The target is Hcp, the tube protein of the type VI secretion system.

Target sequence: MQHAFLSIDTIKGESHDDKHTDWVEIKSFSQDLLQPRSATASTAGGQSAARVNLSPIEIVKSIDLSTTALNQACANGTTFPKARIEFMRADKDGNAINYYLVELMNVLVHRVTTTVDEDGMPQEVVQLSFGAIKWTYNQQKPEGGVGGKAVAQWSATKNIPNYTV

Starting minibinder: SMSLEEIKAQIAFLREQLQILDQFLAAAEAEEEDEDNDFEIQFLKFFKSVVEAMLEYFKQQAEEEEEQQ

Backbone model:
């Protein structure tokens, strides 16, 4: 099972994980890259240059303490300075390590949808839009420890490869 | 706005990240399958596609800047 946790400033969830106390536990995470532009074609709407088009981040979570705060933020159009999503796995010694990290700036709760999962339990689908995003992957060596790291950044507001707004 | 020199530096950086991601993806695909590894491969593939899109964007920007001289 995936062990993933979301932190948005001031919003509290119900995580009891010792490294993520009061974070929001998430059941799934997705993000789409909207179709890459052809080098020879303009996009609709008169834009001439290719663009990097990232969807809002979509998470699925159980109903928890964060639900009313997220609903209110969506209704108010509140933006949050930062959010952080940490994906954890066990290393060879059973210790939790962060292997994938997503950091966001200028976060808007774009949409909240209440649904019911396959077991009939209520759950919440939350879409987060953002002004900037940073992805970090930390490779775990077979013998333990961090082997390497890959990083990418994008400013959706400025259309440049920087983590800035 | 970025200068042509800055655009070319971004292209070089992104090519290096793409090589690193290819190595990570090959390593992850060589491991035994389980739910954590499958999820990791999914994220690496997405991450690679973003870097490829950024690279294509900057290649186009470099061509446009060179045409304007």
């Amino acid at each position: 099972m995936q062990h993933a946790f979301l932190s948005i400033d001031t919003i509290k969830g119900e995580s009891h994980d010792d490294k993520h106390t009061d974070w929001v536990e998430i059941k799934s995470f997705s993000q789409d890259l909207l179709q890459p532009r052809s080098a020879t074609a303009s996009t609709a709407g008169g834009q001439s240059a290719a663009r990097v088009n990232l969807s809002p981040i979509e998470i699925v979570k159980s109903i928890d303490l964060s639900t009313t705060a997220l609903n209110q933020a969506c209704a108010n159009g509140t933006t949050f300075p930062k959010a952080r999503i940490e994906f954890m796995r066990a290393d060879k010694d059973g210790n939790a390590i962060n292997y994938y990290l997503v950091e966001l700036m200028n976060v808007l709760v774009h949409r909240v949808t209440t649904t019911v999962d396959e077991d009939g339990m209520p759950q919440e689908v939350v879409q987060l839009s953002f002004g900037a995003i940073k992805w970090t992957y930390n490779q775990q060596k077979p013998e333990g420890g961090v082997g390497g790291k890959a990083v990418a950044q994008w400013s959706a507001t400025k259309n440049i490869p920087n983590y800035t707004v | 706005s970025m200068s042509l020199e800055e655009i070319k530096a971004q292209i070089a950086f992104l090519r290096e990240q793409l090589q690193i991601l290819d190595q990570f993806l090959a390593a992850a695909e060589a491991e035994e399958e389980d739910e954590d590894n499958d999820f990791e491969i999914q994220f690496l593939k997405f991450f690679k596609s973003v870097v490829e899109a950024m690279l294509e964007y900057f290649k186009q920007q470099a061509e446009e800047e060179e045409e304007q001289q």

All the structures and binding effects described here were computed, and none was measured.

The first design changed binder residue F39→R, and predicted affinity increased. In the binder's second helix, F39 had rested against the target's Q2 and F87. Arginine lay against target H3 instead, while the binder's F43 picked up target Y99. A long polar side chain may suit this spot beside the target's N-terminus better than a greasy ring. R39 was kept.

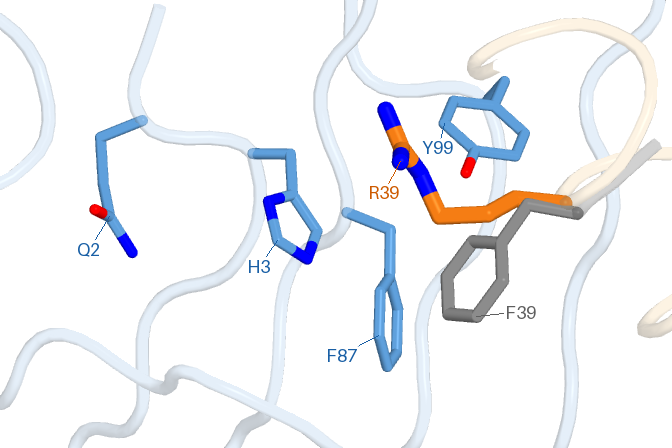
F39→R near target Q2, H3, F87 and Y99, with the old side chain in gray, the new one in orange and target residues in blue. Dashes in these pictures mark polar contacts in a single prediction; the text follows the consensus of the predictions, so the two can differ.

F46→V, further along that helix, scored below the best design so far. The phenylalanine had covered target Q31, D32 and L33, whereas valine only grazed Q31. Target V52 also traded one binder partner, M54, for another, Y57. Valine is hydrophobic too, but was probably too short to reach this loop.

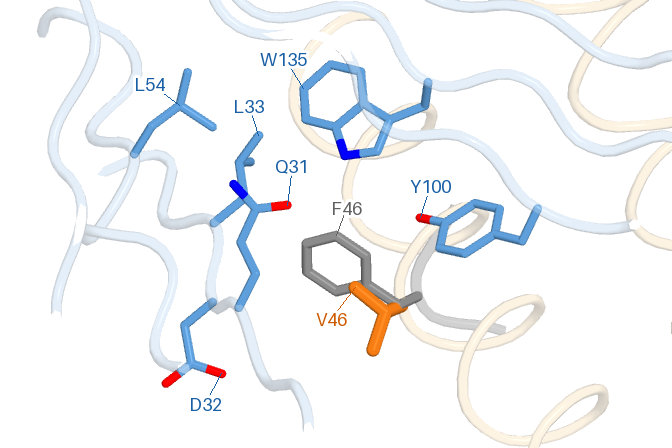
F46→V beside target Q31, D32, L33 and W135.

E31→D + F46→H + M54→Y was predicted to be strongly deleterious. Binder E31, in a loop, had only brushed target R89, but F46 had covered the Q31–L33 stretch, and M54 had nestled against target V52, W154 and P161. The new design could not be placed reliably on the target. A rigid tyrosine may have crowded the space that flexible methionine filled, though no single change can be blamed.

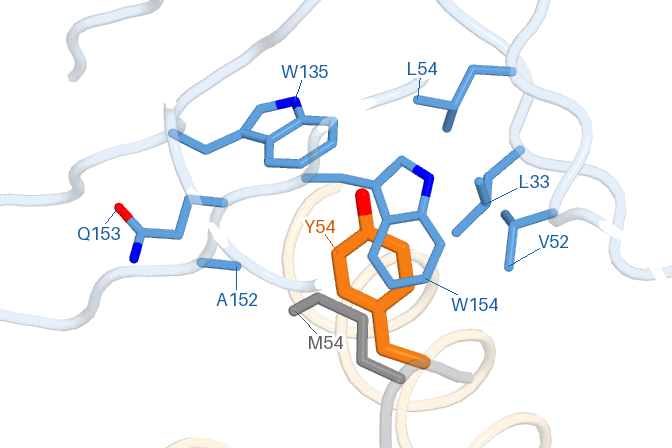
M54→Y among target V52, L54, W135 and W154.

With F46→N, predicted affinity fell sharply. Asparagine kept just a light touch on target L33. Binder Y57 again replaced M54 against target V52, and binder Q60 lost a hydrogen bond to the backbone of target A50. Being both short and polar, asparagine presumably offered neither the reach nor the nonpolar surface of the ring.

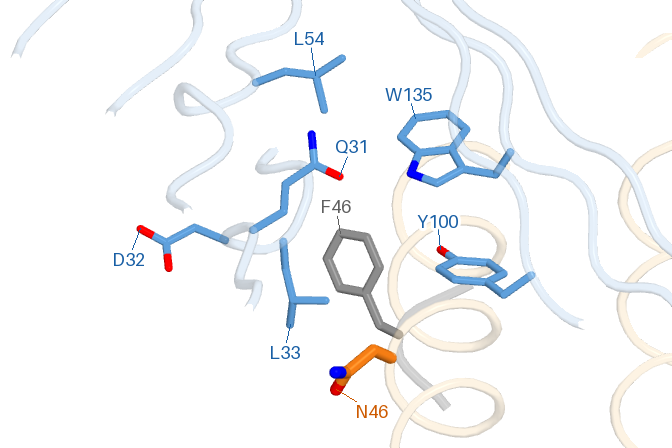
F46→N beside target Q31, D32, L33 and W135.

F43→H scored far above the best design so far and was carried forward. Binder F43 had sat in a cluster of target aromatics: F29, F87, Y99 and Y100. Histidine held on to all but F29. A smaller, more polar ring may fit more comfortably beside the tyrosines, but the contacts alone do not explain so large a gain.

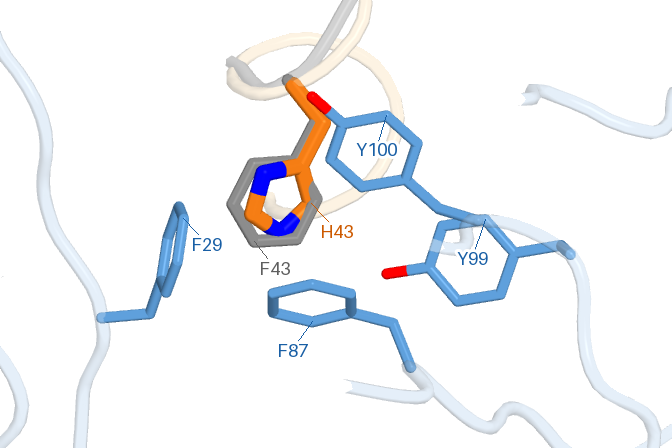
F43→H with target F29, F87, Y99 and Y100.

H43→N lowered predicted affinity, so histidine stayed. Asparagine made a hydrogen bond to target Y99 and still met Y100, but no longer reached F87. Elsewhere, binder E40 gained packing against target Y137 and Q60 lost its backbone hydrogen bond. Polarity alone seems insufficient here, and a ring that can lie against the aromatic cluster probably matters.

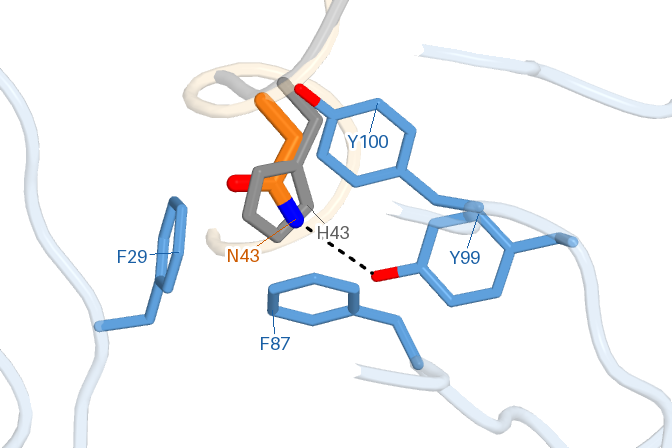
H43→N with target F29, F87, Y99 and Y100.

F46→R was predicted to be neutral, and phenylalanine was retained. Arginine gave up the packing on target Q31, D32 and L33, but leaned on S30 and formed a hydrogen bond to the backbone of F29. Nearby contacts were reshuffled, with binder F47 gaining target Y100 and M54 losing target V52. Unlike valine and asparagine, arginine was apparently long enough to find a substitute for what it lost.

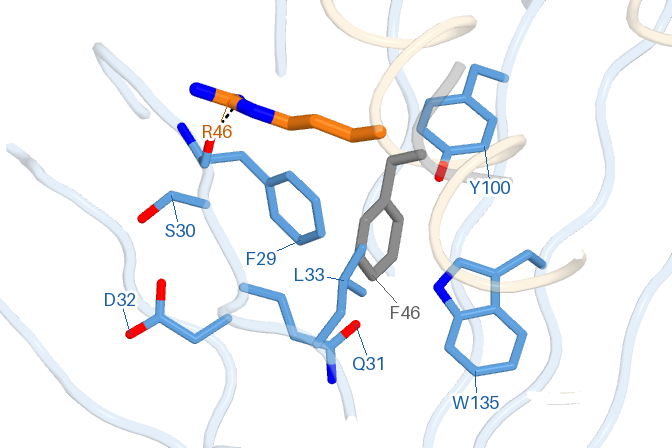
F46→R alongside target F29, S30, Q31, D32 and L33.

K45→E + F46→R + M54→I scored about level with the best design so far and was not adopted. Binder position 45 had no lasting contact with either charge. This time R46 merely skimmed target S30, Q31 and D32. Isoleucine kept target W154 but lacked methionine's contacts with V52 and P161, while binder Y57 took up V52 and binder V50 reached target L33. These gains and losses may have roughly cancelled.

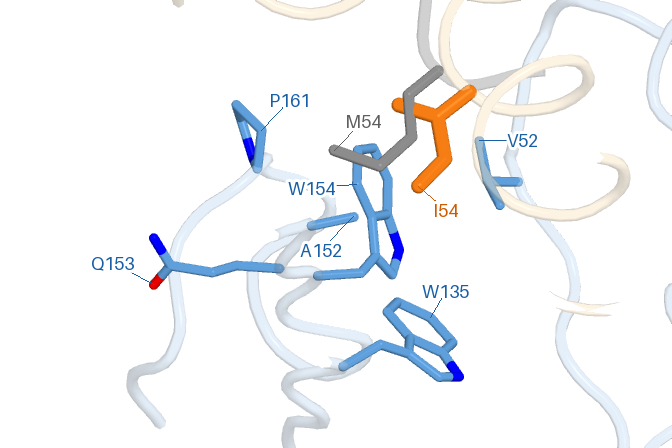
M54→I near target V52, W135, W154 and P161.

Predicted affinity decreased with Q10→Y, in the binder's first helix, and the change was dropped. Glutamine and tyrosine both packed against target P161. Aromatic rings often stack well on proline, but this one found no additional partner, and the contacts give no clear reason for the decline.

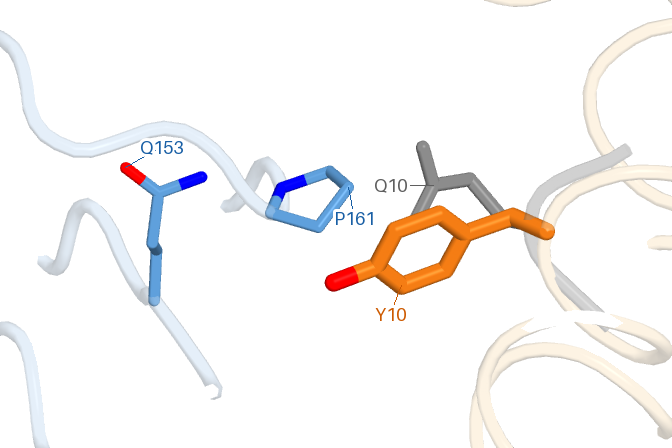
Q10→Y next to target Q153 and P161.

H43→P + F47→Y + A53→L scored far below the best design so far. No dependable binding pose emerged. Binder H43 had occupied the aromatic cluster, F47 had spanned target W135, Y137 and A150–A152, and A53 had touched target L33. Proline tends to break a helix, tyrosine would bring a hydroxyl into a largely nonpolar patch, and leucine needs more room than alanine. Any of these could have contributed.

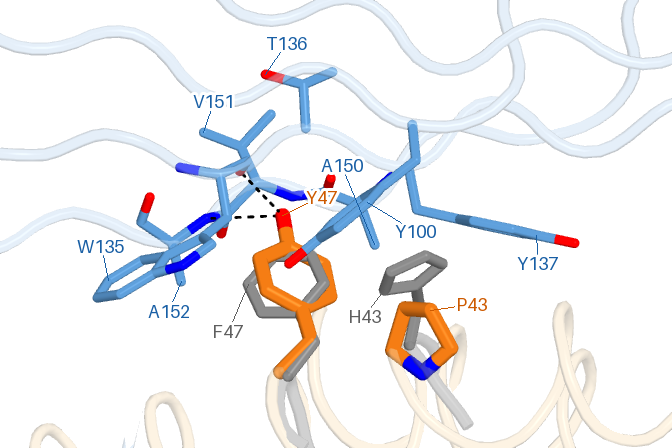
F47→Y and H43→P, with target Y100, W135, Y137, A150 and A152.

D36→F + M54→W + F58→I brought a large drop in predicted affinity. Here, too, the model could not settle on a complex. Binder D36 had lain against target R89, so phenylalanine removed a negative charge from beside a positive one. M54 and F58 had shared target W154 and P161. Like the earlier tyrosine, tryptophan may have been too bulky at 54, although neither was tested alone.

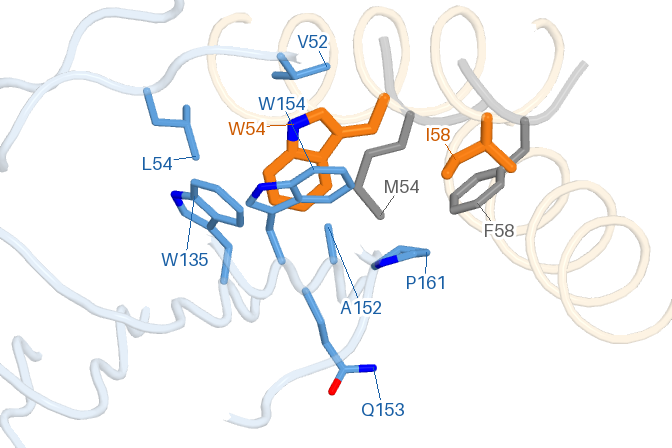
M54→W and F58→I among target V52, W135, W154 and P161.

N37→T left predicted affinity essentially unchanged and was not kept. Neither side chain at this second-helix position touched the target consistently, which probably explains the indifference. Binder Y57 gained a contact with target V52, to no evident benefit.

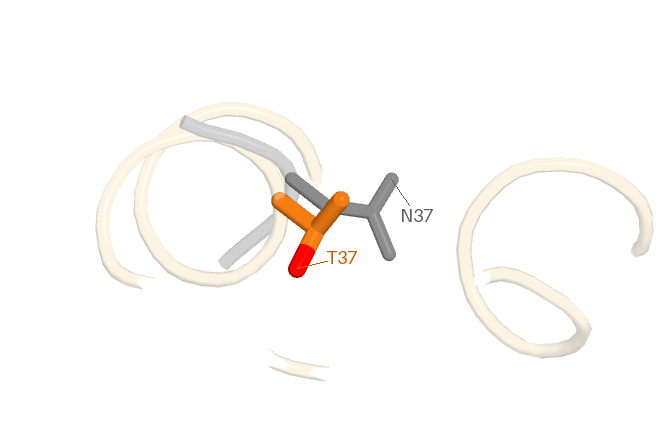
N37→T, with no target residue close enough to be drawn.

F24→K was predicted to be highly deleterious. From the first helix, the phenylalanine had lain across target Y137, Q139, G148 and K149, and without it no convincing pose was found. Glycine leaves a strand's backbone open for a flat ring to rest on. Lysine would lose that fit and bring a positive charge near target K149, so F24 looks like an anchor.

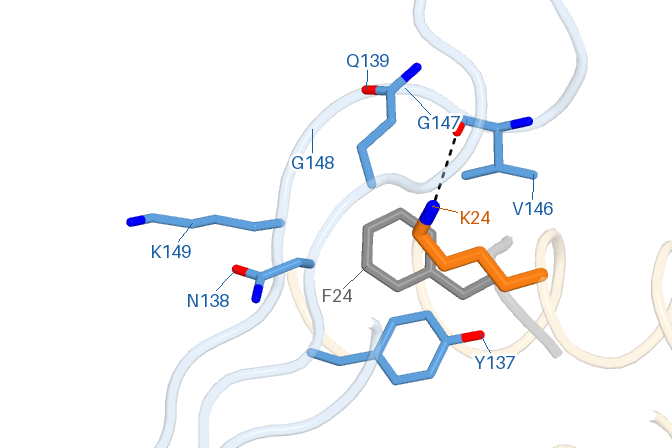
F24→K by target Y137, Q139, G148 and K149.

A62→E scored much the same as the best design so far, and alanine stayed. Near the end of the binder's second helix, neither residue made a steady contact with the target, so the added charge presumably had little to act on.

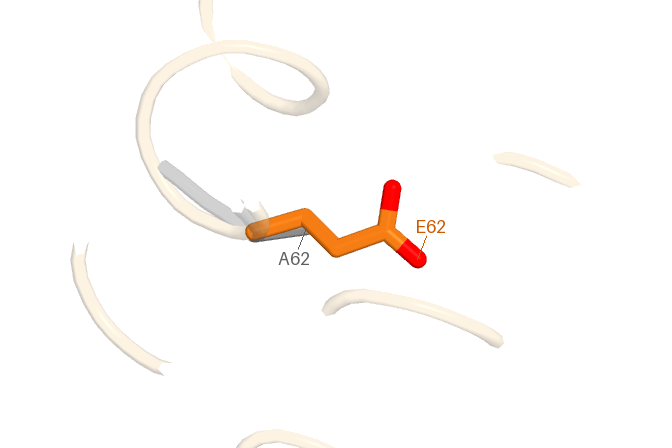
A62→E, with no target residue near enough to appear.

I20→K + V50→A + M54→I increased predicted affinity, and all three changes were carried forward. In the first helix, I20 had packed on target A150, whereas lysine made a hydrogen bond to the backbone of target K149. Binder A50 still touched target W135, as valine had. I54 kept target V52 and W154, gave up P161 and added W135. Binder E40, F46 and F47 also gained packing on target Y137, W135 and Y100, respectively. Trimming position 50 may have let the helix settle closer around W135, but the benefit belongs to the set, especially as I54 had already appeared in a neutral design.

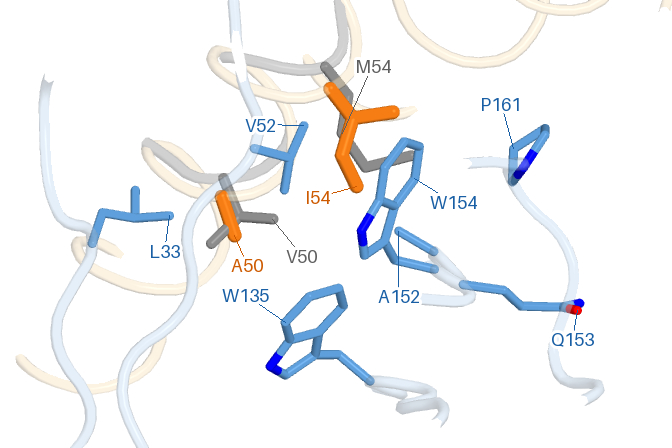
M54→I and V50→A around target L33, V52, W135 and W154.

R39→S scored below the best design so far, leaving arginine in place. Serine lost the packing on target H3 and made only glancing contact with Y99. Binder D36 formed a hydrogen bond to H3, which evidently did not compensate. Since arginine outscored both phenylalanine and serine, the position seems to favor length and polarity together.

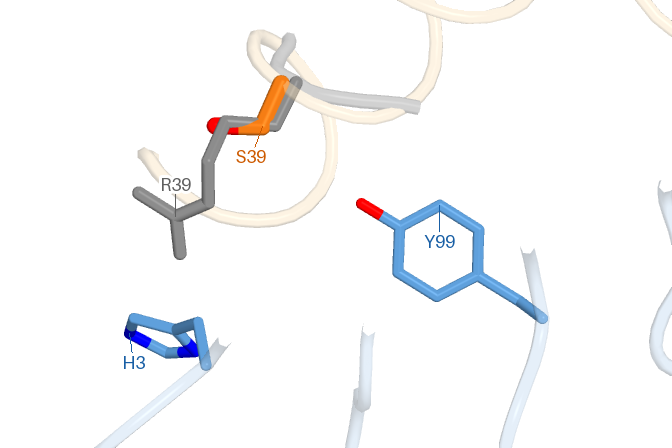
R39→S near target H3 and Y99.

F58→V was predicted to be beneficial and was kept. Phenylalanine had touched target W154 and P161, and valine retained only P161. However, neighboring binder Y57 now packed against target N159 and made a hydrogen bond to its backbone. Removing bulk may have let the tyrosine approach this loop. The similar F58→I had been part of a much poorer design, but its effect there could not be separated from the accompanying changes.

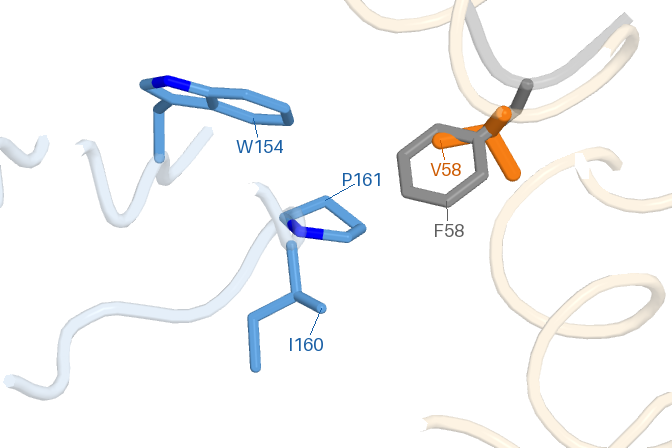
F58→V beside target W154, I160 and P161.

That design was the best overall. It carried I20→K + F39→R + F43→H + V50→A + M54→I + F58→V, scored far above the starting minibinder and had a confidently predicted interface.

Final sequence: SMSLEEIKAQIAFLREQLQKLDQFLAAAEAEEEDEDNDREIQHLKFFKSAVEAILEYVKQQAEEEEEQQ

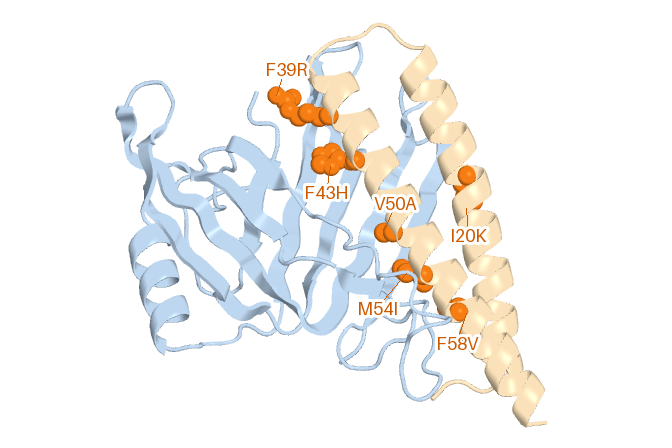
The final complex, with the target in pale blue, the binder in pale orange and side chains that differ from the start as orange spheres.

Against Hcp, the predictions favor a binder that lays aromatic rings across the strands and the adjoining loop: F24 over target Y137, Q139 and G148–A150, F47 over W135, Y137 and A150–A152, and F46 along Q31–L33. Position 46 needs reach, with arginine a roughly equal substitute. Position 43 does best with histidine, a compact polar ring among target F29, F87, Y99 and Y100, and position 39 with a long polar side chain against target H3.

Around target W135, W154 and P161, the predictions favor modest hydrophobic side chains: valine at binder position 58, and alanine at 50 with isoleucine at 54, a pair supported only in combination with K20. Polar contacts complete the modelled interface. Binder Q17, K20 and Y57 make hydrogen bonds to the target backbone, and E40, which was never varied, forms a salt bridge with target R89.

The predictions argue against short side chains at binder positions 39 and 46, asparagine at 43, lysine at 24 and tyrosine at 10. Large aromatics at 54 and proline at 43 are also suspect, though they appeared only alongside other changes. The changes tried at 37 and 62, which had no steady contact with the target, offered no predicted gain.